Designing a minibinder against the sulfur carrier protein TusA

Our target is TusA, a small sulfur carrier protein from Gammaproteobacteria. The site lies across its helices and neighbouring loops, where hydrophobic side chains mix with charged ones.

Here is the target sequence: MTNPEHKLDARGLLCPEPVMLLHKSVRRMQEGEELEILATDPSTQRDIPKFCDFLGHTLIMQEVRDDVYIYRLRKGM

And here is the starting binder, 75 residues long: GLEDEDLDAEVEVIIMPLESPKGPYLLVIIEDDNGNDYFYKAESKKPLIGFSNSKMRMTFKEAIKLAEELVKKVQ

In silico complex, binder last:
Amino acid sequence: MTNPEHKLDARGLLCPEPVMLLHKSVRRMQEGEELEILATDPSTQRDIPKFCDFLGHTLIMQEVRDDVYIYRLRKGM
Amino acid sequence: GLEDEDLDAEVEVIIMPLESPKGPYLLVIIEDDNGNDYFYKAESKKPLIGFSNSKMRMTFKEAIKLAEELVKKVQ
Repeated sequence: MTNPEHKLDARGLLCPEPVMLLHKSVRRMQEGEELEILATDPSTQRDIPKFCDFLGHTLIMQEVRDDVYIYRLRKGM
Repeated sequence: GLEDEDLDAEVEVIIMPLESPKGPYLLVIIEDDNGNDYFYKAESKKPLIGFSNSKMRMTFKEAIKLAEELVKKVQ
């Protein structure tokens, strides 16, 4: 997996903070750029896929490692 | 702050009903065309029935009124 152009560390943050920060990050990205997100709030497992689907981004990867949720998305149009 | 903004300018309004361990949560985001974001957040003690992810354009004045109305509605 290539290095993403952007990273967001949302560990320790609770709803709605991870989604707010995700929104800000994506707003500053160019179409086709990738973002890696780290989170610990279980609600992100629903919220981040829904964010991507709603706003037209591609969720490339979603996994859990050592109680950390890891997501990778690619910005769409 | 808000008193410095052009209230007749068009903005994007994004409405996102979310869930948290403490219950439902409403997030409303106002985006202007200059890269600024304005967040309205409210915890709800009741289900957010009738809310769905929504995106619409309106004037900034209308967006503020809508955001404040929605936050008050869910509290």

All the structures and binding outcomes we discuss come from prediction, and none has been measured.

The binder lays its strands across the site. Its L18, Y25 and L27 cover the target's C15, P16, V19 and M20, while its M16 reaches the target's F51 and F54. Around them, binder E19 pairs with target R46, and binder E31 and D37 with target R27. Mutations are always in the binder, and each mutant is compared with the best design so far, the parent sequence.

We begin with K41H, and predicted affinity increases. Histidine gives up the lysine's salt bridge to target E17 but still rests on target P16 and M20, and binder F39 gains contact with target H23. A compact ring may fit this patch better. We carry H41 forward.

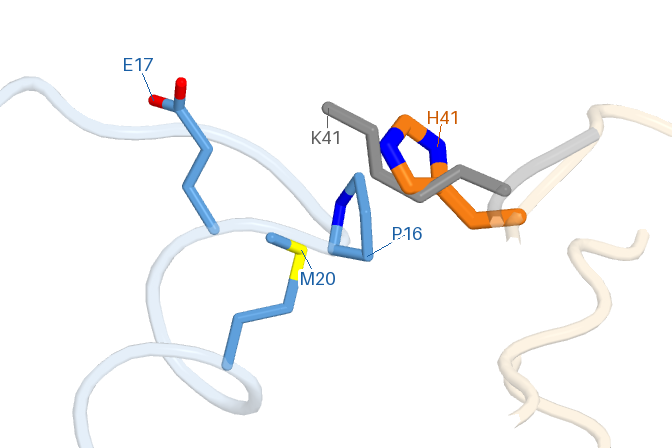
K41H beside target P16, E17 and M20, with the old side chain in gray, the new one in orange and target residues in blue. Dashes in these pictures mark polar contacts in a single prediction; some don't hold up in repeat predictions, and the text doesn't count them.

Next come L27S and H41F together, with a strongly negative predicted effect. Serine loses the leucine's hold on target V19 and M20, and phenylalanine keeps target P16 but not M20. Binder L18 also slips off target C15 and P16. Uncovering this hydrophobic patch is a likely cost, though we cannot divide the blame. The parent sequence stays.

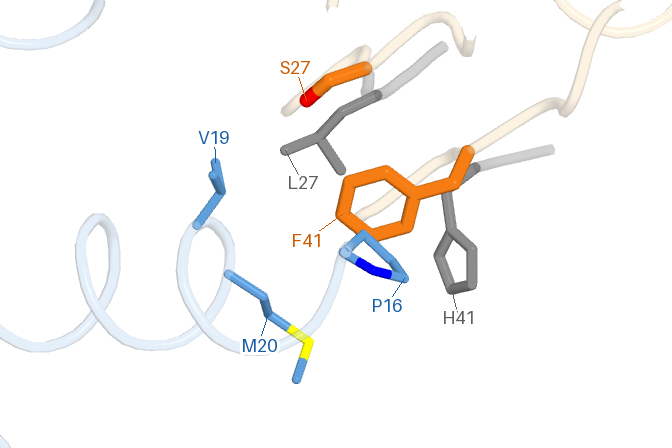
L27S and H41F with target P16, V19 and M20.

With E19L and F39L, predicted affinity decreases sharply. Binder position 19 trades its salt bridge and packing with target R46 for a backbone hydrogen bond. Where F39 spans target M20, H23 and K24, the smaller leucine reaches only M20. Either loss could matter, and we keep neither mutation.

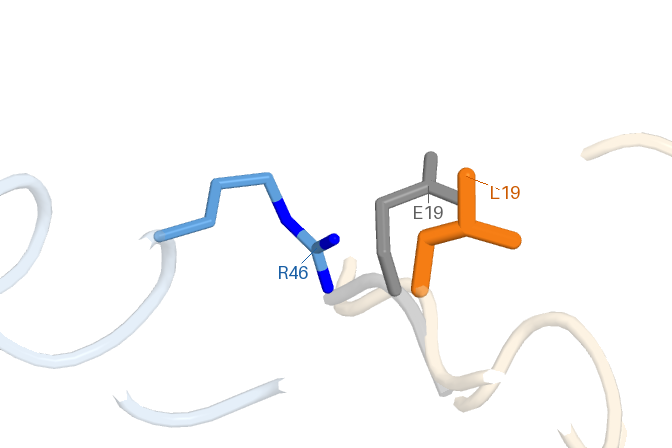
E19L next to target R46.

For Y25W, the predicted effect is positive. Both rings lie against target C15 and P16, so the local contacts do not explain the gain. Binder E19 picks up a backbone hydrogen bond to target D47, perhaps reflecting a small change in fit. W25 joins the parent sequence.

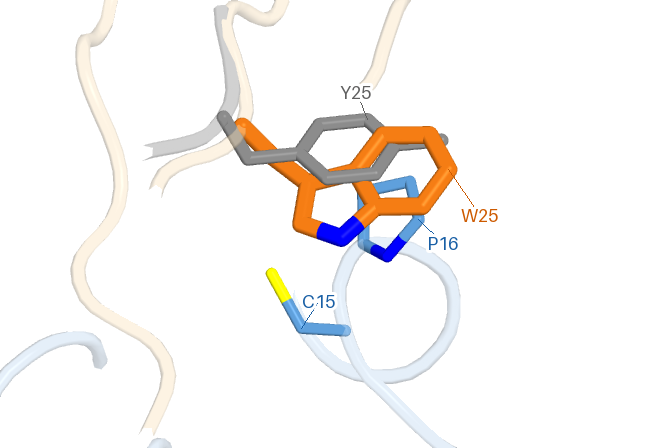
Y25W with target C15 and P16.

Now take M16W, which greatly decreases predicted affinity. Methionine meets target V19, F51 and F54, whereas tryptophan exchanges V19 for K50. Binder L18 loses target V19 and D47, and the new hydrogen bond from binder E19 disappears. The bulky ring probably displaces this strand, and we retain methionine.

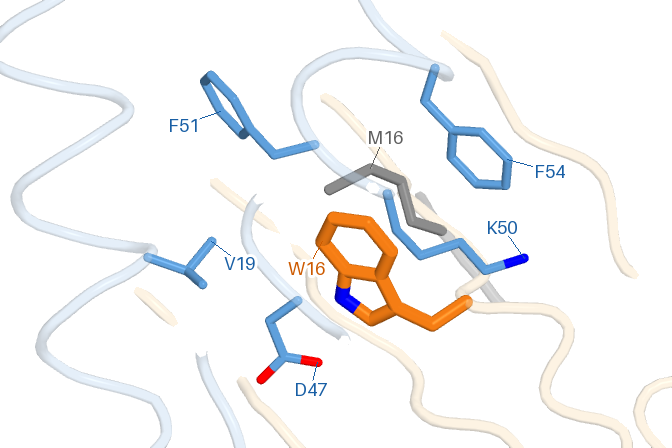
M16W among target V19, D47, K50, F51 and F54, with the old binder overlaid on the new pose.

The mutant combining E31M and G35P has a strongly negative predicted effect. In the parent sequence, E31 hydrogen bonds to target H23 and pairs with target R27, which G35 only grazes. The mutant cannot be placed reliably, so we have no new contacts to read. Proline may distort the strand, but that is an inference. Both mutations are dropped.

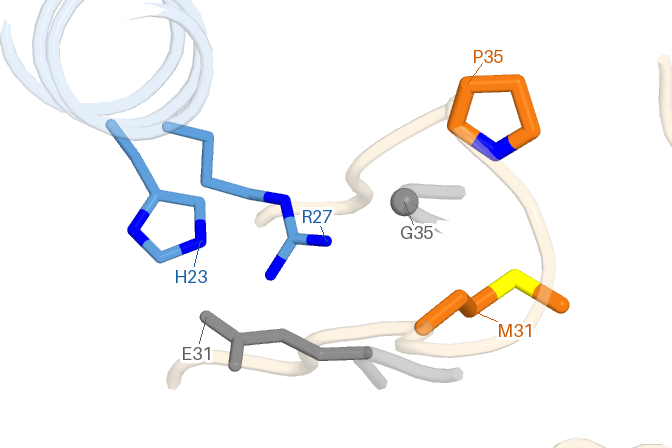
E31M and G35P near target H23 and R27.

When I15W is paired with N53F, predicted affinity decreases steeply. Both original residues lie by target F54, the asparagine against it and the isoleucine at its fringe. Two large aromatics might crowd that spot, although the mutant's binding position is too uncertain to tell. We leave this pair behind.

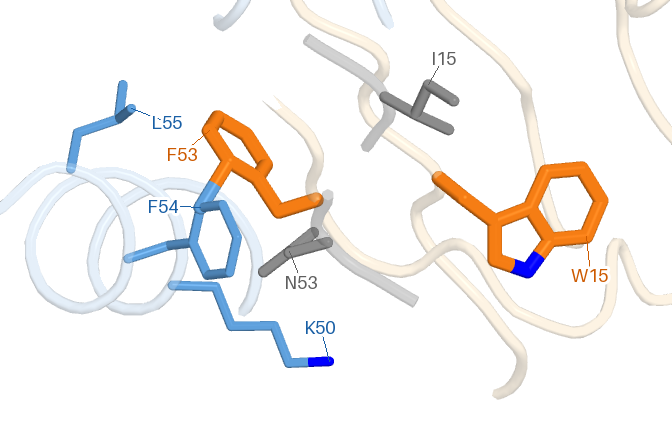
I15W and N53F with target K50, F54 and L55.

P17Y with D37E gives a negative predicted effect. Binder position 17 stays marginal to target K50. The longer glutamate retains target R27 and adds a salt bridge to target K24 and a hydrogen bond to target H23, while binder F39 loses H23. So extra polar contacts do not guarantee a gain; removing the proline may also carry a cost. The parent sequence stands.

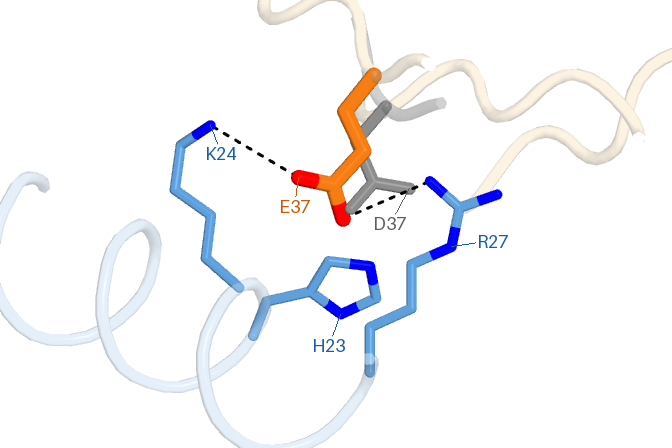
D37E with target H23, K24 and R27.

S54V leaves predicted affinity about where it was. Serine and valine alike only brush target F54, and the mutation is not kept.

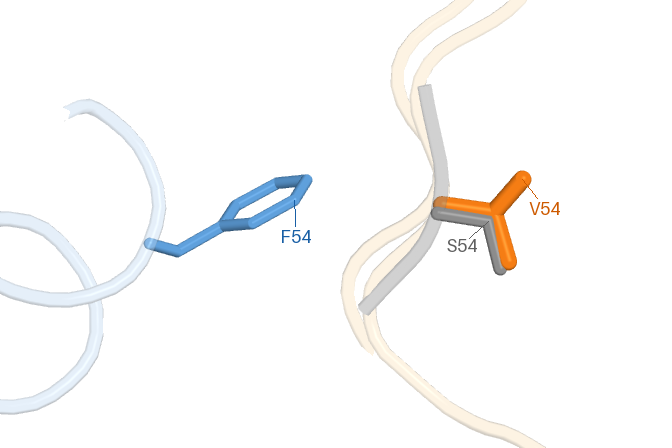
Binder S54V beside target F54.

At the same position, S54A has a neutral predicted effect. Alanine also hardly reaches target F54, suggesting that these small side chains contribute little to the interface. Serine stays.

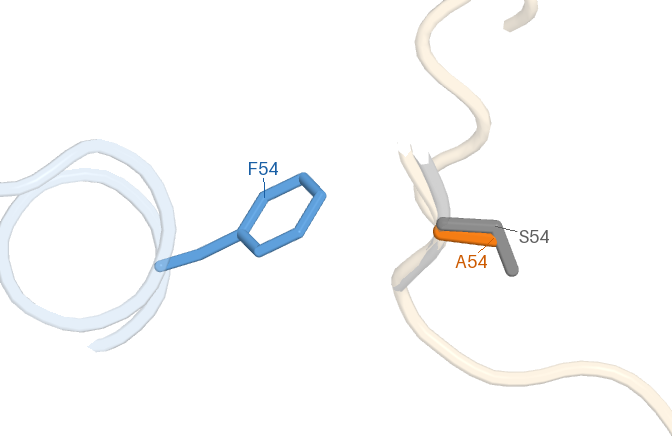
Binder S54A beside target F54.

Combining E19I and N53D makes little difference to predicted affinity. Isoleucine still leans on target R46, but the salt bridge and the backbone bond to target D47 go. Aspartate adds a salt bridge to target K50, which also bonds to the backbone of binder P17. Gains and losses may cancel, and the pair is set aside.

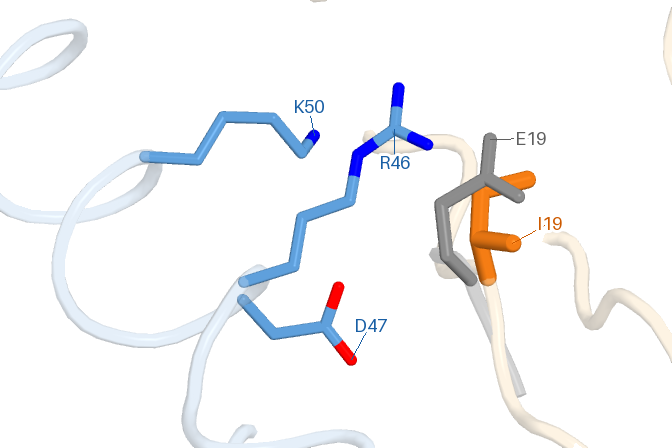
E19I with target R46, D47 and K50.

For D32Q with D37K, the predicted effect is large and negative. Glutamine makes no lasting contact, lysine loses the salt bridge from D37 to target R27, and the binder docks differently. Removing two acids and placing a positive charge near an arginine plausibly causes repulsion. Both aspartates remain.

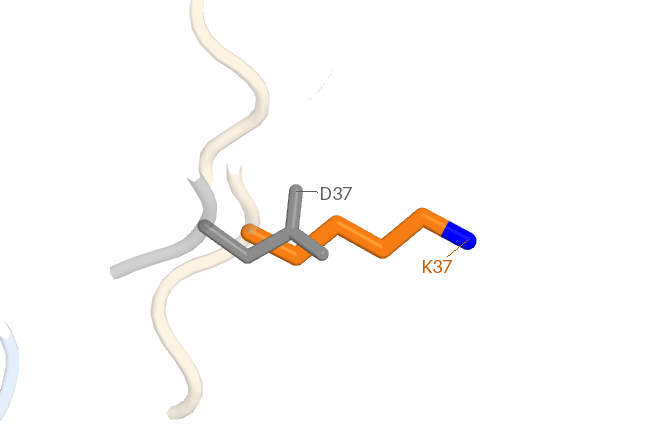
D37K with the old binder overlaid on the new pose and no target residue near enough to draw.

With L27V alone, predicted affinity is essentially unchanged. Valine touches target P16 in place of V19 and M20. Unlike the earlier serine, it stays on the hydrophobic patch, which may be why it is tolerated. We continue with leucine.

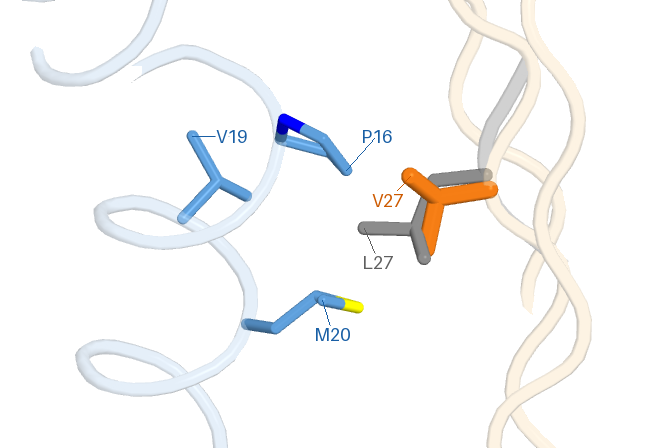
L27V with target P16, V19 and M20.

Now E31A accompanies N53D, and predicted affinity increases. Alanine gives up the glutamate's bonds to target H23 and R27, but binder D37 takes over hydrogen bonding to H23. D53 again pairs with target K50, and binder P17 gains its backbone bond there, although binder I14 and M16 lose target F54. Better placed acids may explain the result, but neither mutation is tested alone. Both enter the parent sequence.

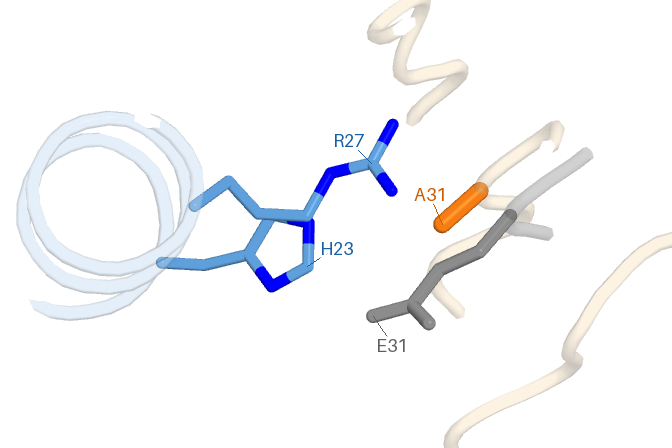
E31A with target H23 and R27.

The predicted effect of P21G is negligible. This loop proline only skims target D41 and S43, so little seems lost when glycine lets go of them. Proline is retained.

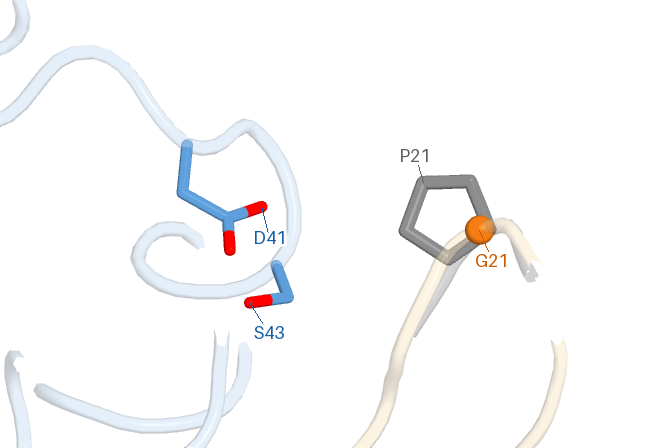
P21G near target D41 and S43.

Returning to binder position 25, W25V increases predicted affinity. Valine maintains contact with target C15 and P16, while binder L27 gains target P16 and binder M16 gains target K50. Since both tryptophan and valine improve on tyrosine, size alone is no explanation. Perhaps the patch prefers a side chain without tyrosine's hydroxyl, and valine also lets its neighbours settle closer. We carry V25 forward.

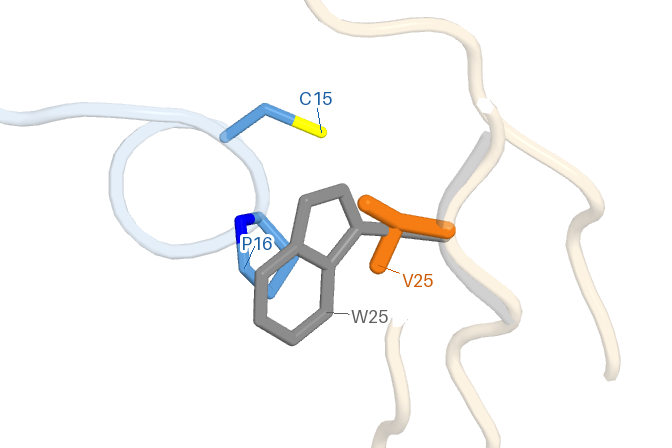
W25V with target C15 and P16.

After D53W, predicted affinity holds about level. The salt bridge to target K50 goes, as does the backbone bond from binder P17, but tryptophan lies against target K50, F51 and F54. Hydrophobic contact may compensate for the lost polar bonds. The parent sequence keeps aspartate.

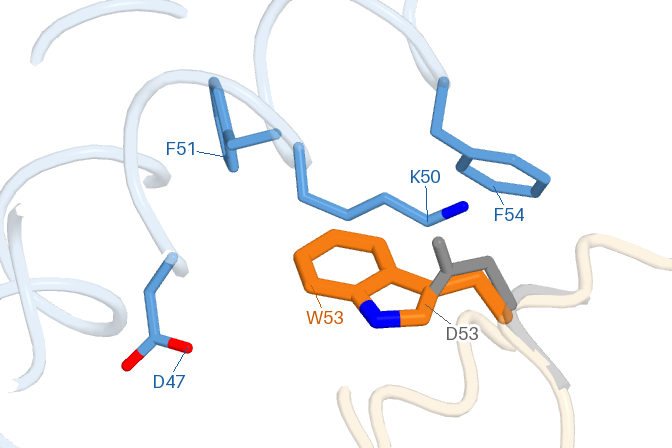
D53W with target D47, K50, F51 and F54.

M16H together with D32H has no clear predicted effect. H16 only skirts target V19, F51 and F54, where methionine sits against target K50 and F51. H32 preserves the hydrogen bond to target R27, presumably because it comes from the backbone, though binder N36 loses its own. The contacts do not explain why these losses cost so little. Neither mutation is adopted.

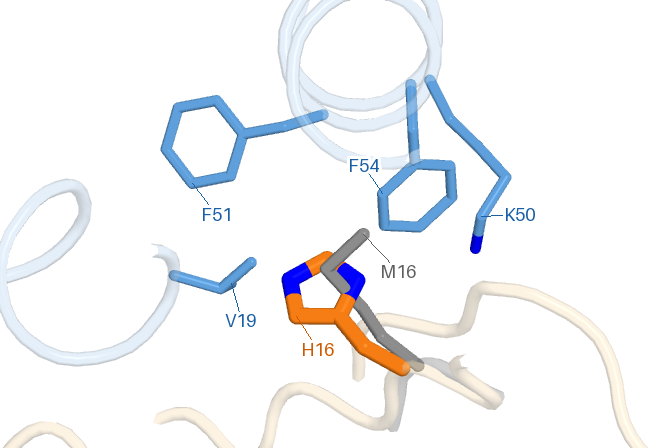
M16H with target V19, K50, F51 and F54.

The best design is therefore the W25V mutant, which differs from the start by Y25V, E31A, K41H and N53D. Its predicted affinity is far higher than the starting binder's, and its interface is modelled with confidence.

Here is its sequence: GLEDEDLDAEVEVIIMPLESPKGPVLLVIIADDNGNDYFYHAESKKPLIGFSDSKMRMTFKEAIKLAEELVKKVQ

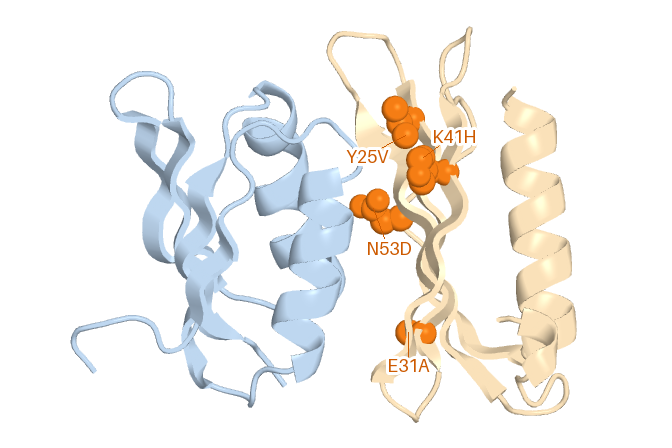
The final complex, with the target in pale blue, the binder in pale orange and the side chains changed from the start as orange spheres.

So what does TusA want from a binder? The predictions favor hydrophobic cover over its C15, P16, V19 and M20, supplied by binder L18, valine at 25, and leucine or valine at 27. Beside these, they favor histidine over lysine at binder position 41, and the best design keeps aromatic F39 across target M20, H23 and K24.

Around that patch, they favor acids facing the target's basic residues: binder D37 at target R27 and H23, with alanine at binder position 31, and binder D53 at target K50, where tryptophan does about as well. Binder E19 rests on target R46, though its charge may be dispensable. At binder position 16, methionine serves and histidine appears tolerated, but tryptophan is predicted to cost a great deal.

The remaining cautions come from paired mutations and are less certain. The predictions disfavor designs with serine at binder position 27, a smaller side chain at 39, a positive charge at 37, proline at 35, or large aromatics at both 15 and 53.